Substitutions in a minibinder against a PAS domain-containing protein

Target, a PAS domain-containing protein: MEEVCEQLKPILEESEQAIYVYLDDDHKICNKKFASLLGYSSAMEWSEIQESLLDTCVEDDGSRETLVSAYQNAVESFTGSCIDVTWKKKNGNNVKTKLILVPYIYNNHLFALHFVSKD

Starting minibinder: SEELVRNIKQLFLSQGLKLTPEAEEPLDKVGKRLAERGSGESEVENFRYFLLFIEILDKVIDEMKKEGQVSVTVEILEKMAKEFISVINN

The predicted pose of the binder on its target:
């Protein structure tokens, strides 16, 4: 898993999009653009958050339900979604985004890629 | 490539955007092009190309929503495919 993180991180930084990836329940990574979108000082600060993404970073129950459903579809049915999510920034303000959530297989591991853009 | 095409359709559909019947074949060609690109490339390069493709798709969805366009036409898919080919040939 750490080898995969080291391979993916620099590629995520090349993208013009804000991106985060769940590698498994205990491992998540993102690029600087995503961390900055939510007001975190670095990708590492965001990645080290131990609390649930849904509780820490998502503003409302509608967004939580939609995100859970899209994530399950991606990892259980290999089905992508483009959804709307309102995030809660570190400072407590919110940001409305479009989220493209797609399953991807890398080195025989199934990941959920999340591409985030402001509305 | 069939899984990729299905996922692209679902991305459009989840935003209320539907393919016209004549756009089905061009979409299949896009999926085939992505699959062919991956056959000779490393896992890292395939991942990089996929990120670039999604970036293009995201812009297409944004443009369609701004213009009030609800149908994914052959023209839209051809523009998307041309842009992707241009980007990966740099």
């Amino acid at each position: 898993m750490e080898e995969v993180c080291e391979q993916l991180k620099p590629i995520l930084e090349e993208s013009e999009q804000a991106i985060y990836v769940y590698l498994d329940d205990d491992h998540k990574i993102c690029n600087k653009k995503f961390a900055s979108l939510l007001g975190y000082s670095s990708a590492m600060e965001w990645s080290e958050i131990q609390e649930s993404l849904l509780d820490t970073c998502v503003e409302d129950d509608g967004s939580r339900e939609t995100l859970v459903s899209a994530y399950q579809n991606a990892v259980e049915s290999f089905t992508g979604s483009c959804i709307d999510v309102t995030w809660k920034k570190k400072n407590g303000n919110n940001v409305k985004t479009k989220l493209i959530l797609v399953p991807y297989i890398y080195n025989n591991h199934l990941f959920a890629l999340h591409f985030v853009s402001k509305d | 490539s069939e899984e990729l095409v299905r996922n692209i359709k679902q991305l459009f559909l989840s935003q209320g955007l539907k393919l016209t019947p004549e756009a089905e074949e061009p979409l299949d060609k896009v999926g085939k092009r992505l699959a062919e690109r991956g056959s000779g490339e490393s896992e890292v390069e395939n991942f990089r190309y996929f990120l670039l493709f999604i970036e293009i798709l995201d812009k297409v969805i944004d443009e369609m929503k701004k213009e009030g366009q609800v149908s994914v036409t052959v023209e839209i898919l051809e523009k998307m495919a041309k842009e992707f080919i241009s980007v990966i040939n740099n």

All structures and effects on binding described here were predicted by computation rather than measured.

The first mutant, L11I+S14N, altered helix 1 of the binder, where Leu11 had packed against target Gly80, Ser81, Cys82, Ile100 and Val102, and Ser14 had hydrogen-bonded to the backbone of target Cys82. It was predicted to boost binding and became the reference, the design against which subsequent mutants were compared. Binder Ile11 kept Ser81, Cys82 and Ile100, and Asn14 preserved the hydrogen bond. The new side chains may have fitted these target strands better, although the contacts did not explain the gain.

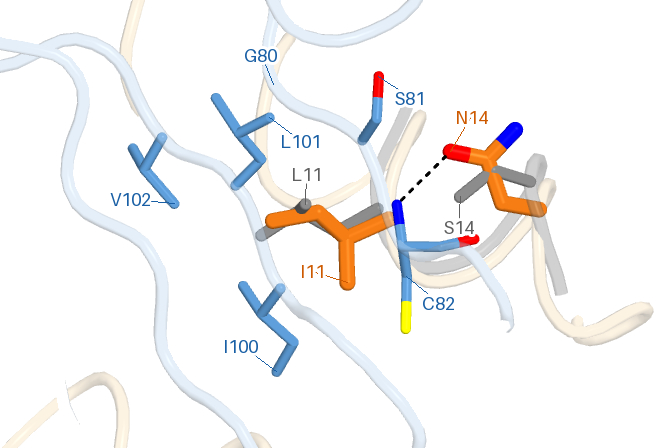
L11I+S14N beside target Gly80 to Cys82 and Ile100 to Val102, with old side chains in gray, new ones in orange and target residues in blue. These views use one predicted model apiece and draw its polar contacts as dashes; the text follows the consensus of the predictions, so the two can differ.

In N7S+V44K, the residues replaced were Asn7, which had touched target Thr79 and hydrogen-bonded to the Gly80 backbone, and Val44 in helix 3, which had rested on target Ile11. The predicted effect was beneficial, and both substitutions were carried into a new reference. Ser7 kept the hydrogen bond, Lys44 additionally reached target Gln7, and binder Arg6 and Gln10 extended their contacts around the target's Ser77 to Ser81 stretch. A smaller residue at position 7 possibly let helix 1 settle closer, but neither substitution was tested alone.

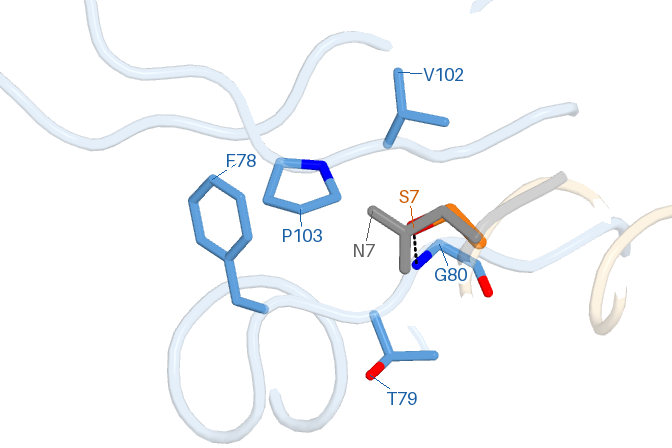
N7S near target Phe78, Thr79 and Gly80.

E43I+F47W changed Glu43, which lay against target Tyr106, and Phe47, which sat among target Leu8, Ile11, Leu12, Tyr104, Tyr106 and Leu113. This mutant was predicted to diminish binding. Ile43 still touched Tyr106, while Trp47 gained target Phe111 but lost Leu12 and a backbone hydrogen bond with Tyr104. The larger indole may have sat poorly in this hydrophobic site, though the loss of charge at position 43 could also have mattered.

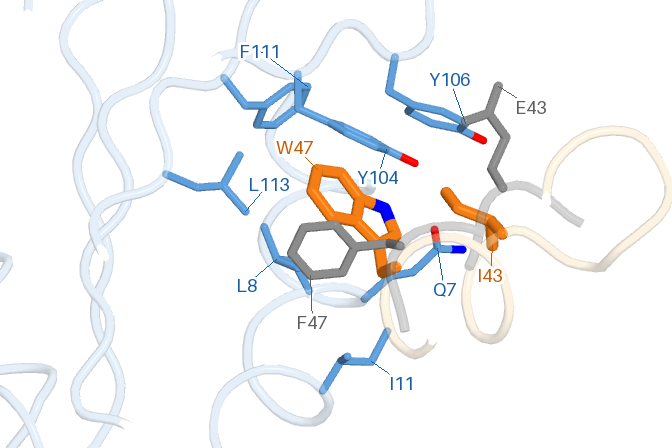
F47W+E43I with target Leu8, Ile11, Tyr104, Tyr106 and Phe111.

Q15W+D58Y replaced Gln15, a neighbor of target Cys82, and Asp58, which had formed a hydrogen bond with target Gln17 and a salt bridge with target Lys98. The pair was predicted to be deleterious. Both rings made new contacts, Trp15 with target Lys98 and Ile100 and Tyr58 with Phe115 and Ser117, but binder positions 58 and 62 both lost their salt bridges to Lys98. The added packing apparently did not compensate for the lost charge pairing.

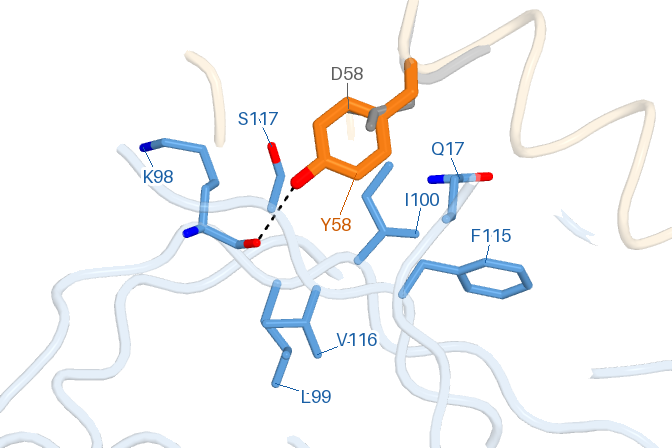
D58Y among target Gln17, Lys98, Ile100 and Phe115.

Asp58 was substituted again in L51A+D58V, together with Leu51, which had packed against target Ile11, Leu12, Ile19 and Phe115. Predicted binding was diminished. Of those partners Ala51 retained only Phe115, though it formed a backbone hydrogen bond with target Gln17, and Val58 touched only target Ile100. An underfilled hydrophobic site and the missing carboxylate were both plausible causes.

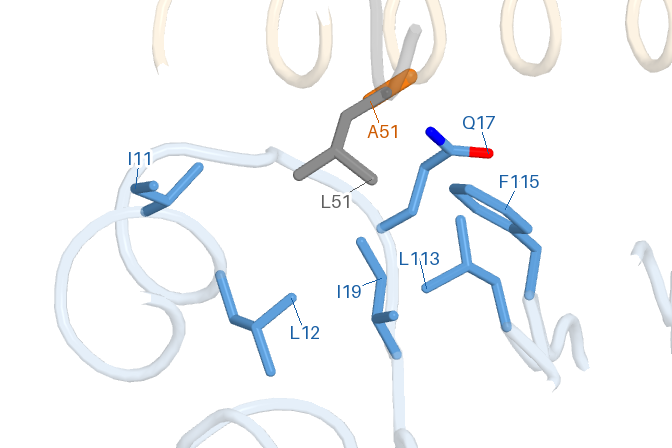
L51A facing target Ile11, Leu12, Ile19 and Phe115.

F47Y+R48K made conservative changes to Phe47, in its hydrophobic site, and to Arg48, which had touched target Ile11 and formed a salt bridge with target Glu14. The combination was predicted to be deleterious. Tyr47 reproduced the contacts of phenylalanine and Lys48 kept the salt bridge, so the contacts offered little explanation. A hydroxyl among nonpolar groups, or lysine's reduced packing against Glu14, may have been costly.

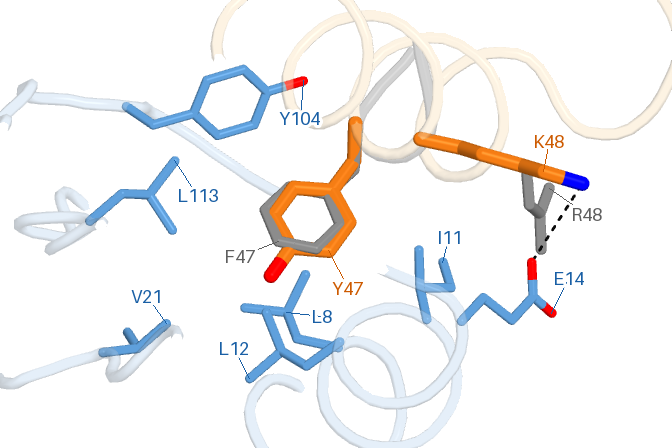
F47Y+R48K with target Leu8, Ile11, Leu12, Glu14 and Tyr104.

I11F+I54F placed aromatic rings at binder Ile11, which had contacted target Ser81, Cys82 and Ile100, and at Ile54, which had contacted target Ile100 and Phe115. Binding was predicted to diminish sharply. Both phenylalanines kept the earlier partners and also reached target Val102. Because they converged on the same strand, crowding was a possible cause; more contacts did not mean a better fit.

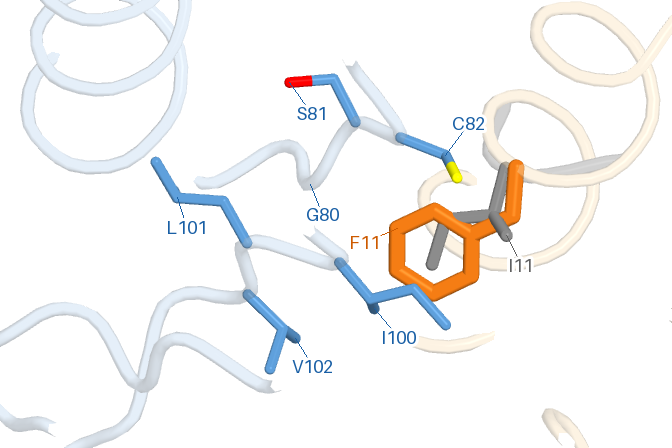
I11F against target Gly80 to Cys82 and Ile100 to Val102.

In E3D+S7M, Glu3 had rested on target Phe78, and Ser7 had hydrogen-bonded to the target Gly80 backbone. The prediction was a deleterious effect. Asp3 stayed on Phe78, whereas Met7 exchanged the hydrogen bond for packing with target Phe78, Val102 and Pro103. Binder Arg6 lost its bond to target Thr79, and Gln10 left Gly80 and Ser81, suggesting that the longer side chain had shifted helix 1.

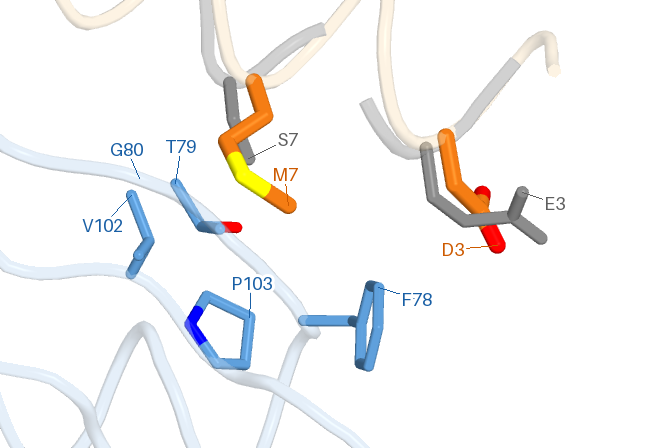
S7M+E3D near target Phe78, Gly80, Val102 and Pro103.

N14V+E55S removed Asn14, which had packed on target Ser81 and hydrogen-bonded to the Cys82 backbone, and Glu55, which had lain against target Gln17 and shared a backbone hydrogen bond with it. A large deleterious effect was predicted. Val14 merely touched Cys82, and Ser55 scarcely reached Gln17. Unlike serine or asparagine, valine has no side-chain group to bond with the target backbone, which may have contributed alongside the loss at Gln17.

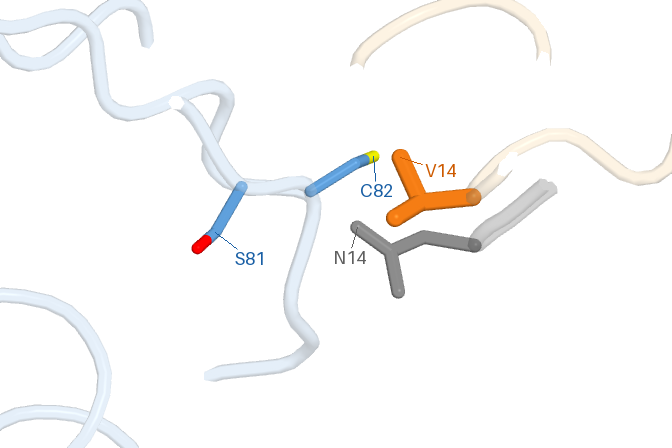
N14V beside target Ser81 and Cys82.

F50Y+L51M altered Phe50, which had contacted target Val102, Tyr104 and Leu113, and Leu51, which had occupied the site around target Ile19. These substitutions were predicted to be neutral, and the reference was retained. Tyr50 kept the same partners, and Met51 kept those of leucine while adding target Ser15. Methionine, unlike alanine, was presumably large enough to fill the space.

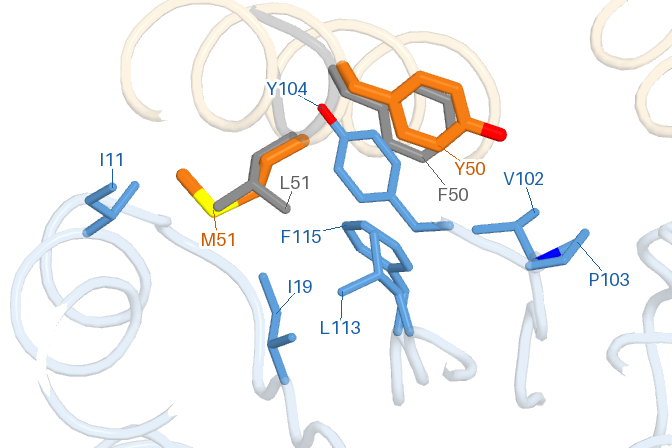
L51M+F50Y with target Ile11, Ile19, Val102, Tyr104 and Phe115.

E55R+D62R reversed the charges of Glu55, beside target Gln17, and Asp62, a salt-bridge partner of target Lys98. It was predicted to diminish binding severely. The complex could not be modelled reliably, so no new contacts could be assigned. Repulsion between Arg62 and Lys98 was a reasonable inference, although Arg55 might also have been responsible.

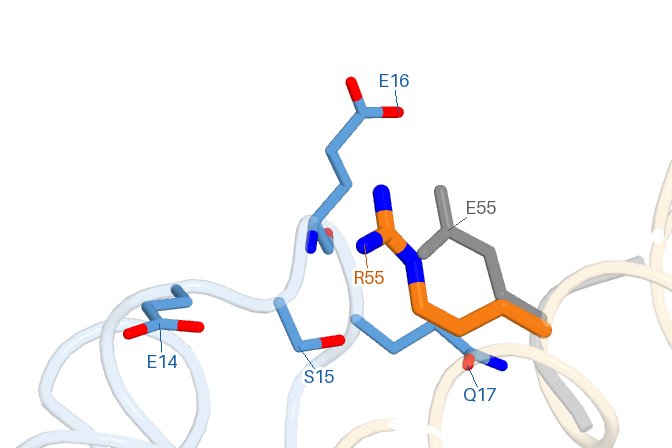
E55R overlaid on the earlier design's pose, near target Glu14 to Gln17.

K44N+K59N exchanged Lys44, which had touched target Gln7 and Ile11, and Lys59, which had no persistent target contact. Predicted binding was essentially unchanged. Asn44 kept target Ile11 and traded Gln7 for a hydrogen bond to target Tyr106, while Asn59 remained uninvolved. Position 44 therefore seemed not to require a positive charge.

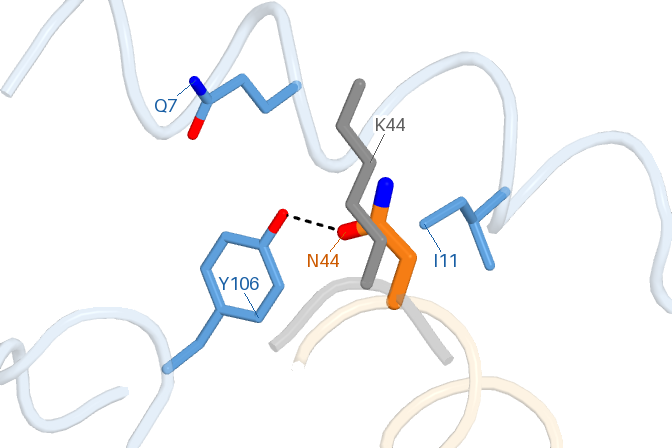
K44N with target Gln7, Ile11 and Tyr106.

I11S+E43I replaced binder Ile11, packed on target Ser81, Cys82 and Ile100, and Glu43, adjacent to target Tyr106. The mutant was predicted to be strongly deleterious. Ile43 remained on Tyr106, but Ser11 made no stable contact, and binder Arg6 lost its hydrogen bonds to the target loop. Helix 1 had probably lost a hydrophobic anchor, although a contribution from E43I could not be excluded.

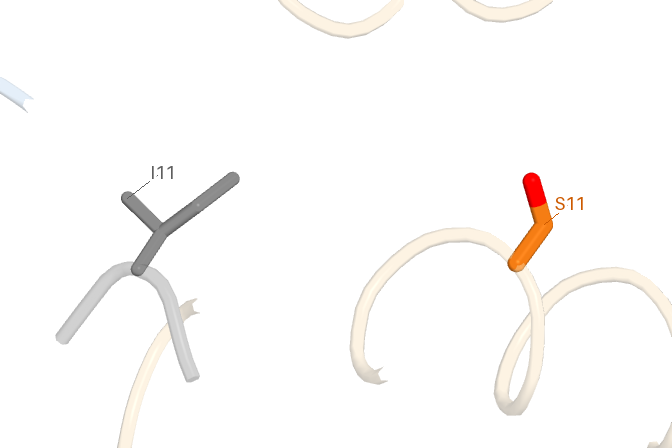
I11S with the old binder overlaid on the new pose, where no target residue is close enough to be drawn.

I11Q+I54M changed the binder's two isoleucines that flanked target Ile100. Here too, binding was predicted to diminish greatly. Gln11 only grazed Ile100, Met54 kept target Phe115 alone, and binder Arg6 and Ser7 lost hydrogen bonds. Together with the earlier mutants, this suggested that the surface around Ile100 suited nonpolar side chains of moderate size.

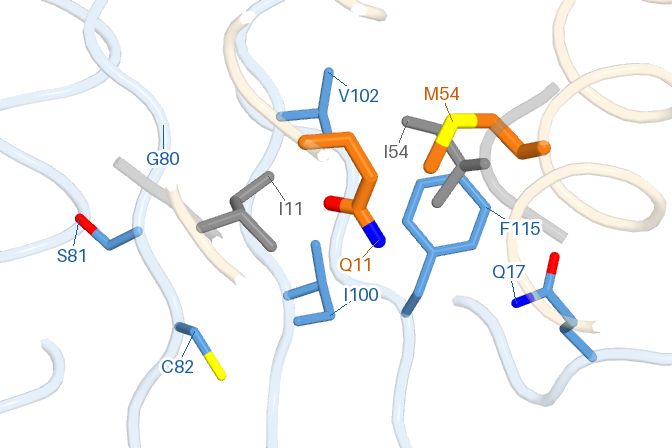
I54M+I11Q with target Ser81, Cys82, Ile100 and Phe115.

E3D+N46S shortened Glu3, on target Phe78, and Asn46, which had only brushed target Tyr104. The predicted effect was neutral. Both new residues kept these peripheral contacts. The apparent tolerance of Asp3 pointed to S7M as the likelier cause of the decline in E3D+S7M.

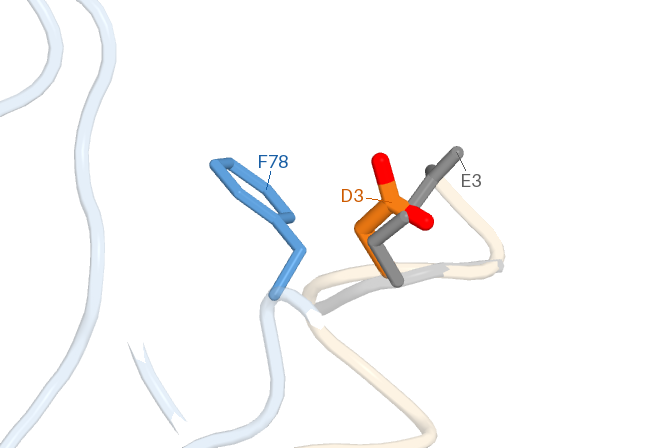
E3D next to target Phe78.

R6L+Q10V replaced Arg6, which had hydrogen-bonded to target Ser77, Phe78 and Thr79, and Gln10, which had lain along target Thr79 to Ser81. Little change in binding was predicted. Leu6 touched Thr79 and Val10 touched Ser81, without those hydrogen bonds. Either nonpolar packing compensated or the bonds had contributed little, so their loss in other mutants may have been a symptom of displacement.

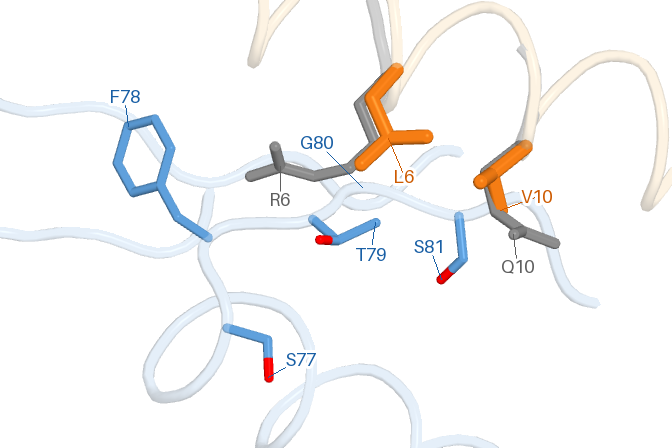
Q10V+R6L along target Ser77 to Ser81.

S7Y+E43M substituted Ser7, bonded to the target Gly80 backbone, and Glu43, on target Tyr106. It was predicted to diminish binding. Met43 added target Asn107, while Tyr7 spread over target Phe78 to Gly80, Val102 and Pro103 without the hydrogen bond. Binder Arg6 and Gln10 lost the same contacts as with Met7, again suggesting that bulk at position 7 displaced the helix.

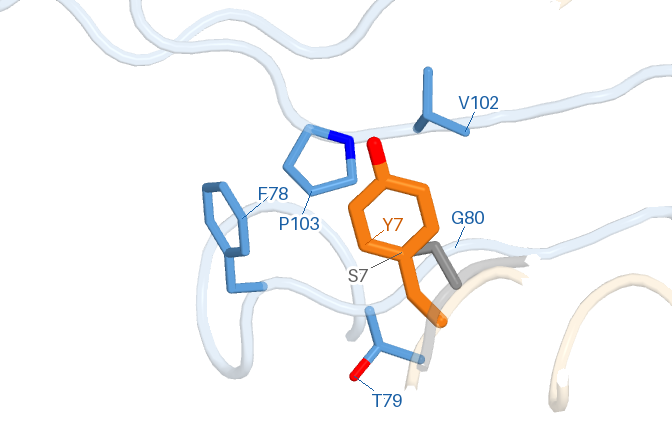
S7Y among target Phe78 to Gly80, Val102 and Pro103.

The best design overall was thus the reference established by the second mutant, carrying N7S+L11I+S14N+V44K. It had a confidently modelled interface and was predicted to bind much better than the starting design.

Final minibinder: SEELVRSIKQIFLNQGLKLTPEAEEPLDKVGKRLAERGSGESEKENFRYFLLFIEILDKVIDEMKKEGQVSVTVEILEKMAKEFISVINN

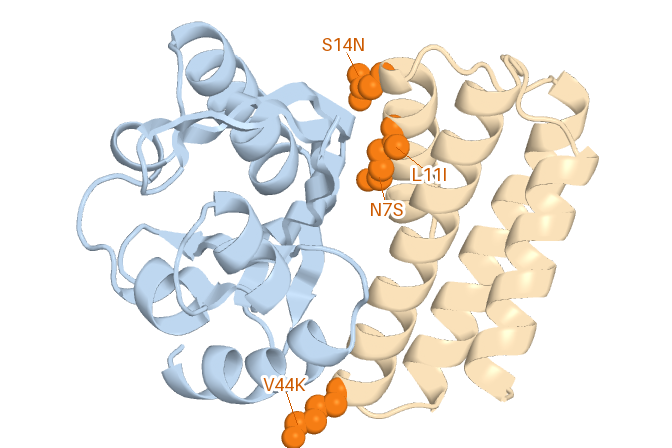
The final complex, with the target in pale blue, the binder in pale orange and side chains that differ from the start as orange spheres.

Although paired substitutions left individual contributions uncertain, the predictions favored a hydrophobic core on binder helix 3: phenylalanine at 47 between the target's Leu8 to Leu12 helical segment and Tyr104, an aromatic residue at 50, leucine or methionine at 51, and isoleucine at 54. On helix 1, they favored isoleucine at 11 against target Ile100, with small polar residues at 7 and 14 bonding to the target backbone at Gly80 and Cys82. Around this core, the preferred design paired Arg48 with target Glu14, Glu55 with target Gln17, and Asp58 and Asp62 with target Lys98. Binder positions 3, 6, 10, 44, 46 and 59 appeared tolerant. The predictions argued against bulk at 7, polar or aromatic residues at 11, larger rings at 47, a very small residue at 51, and removal or reversal of the negative charges facing target Lys98.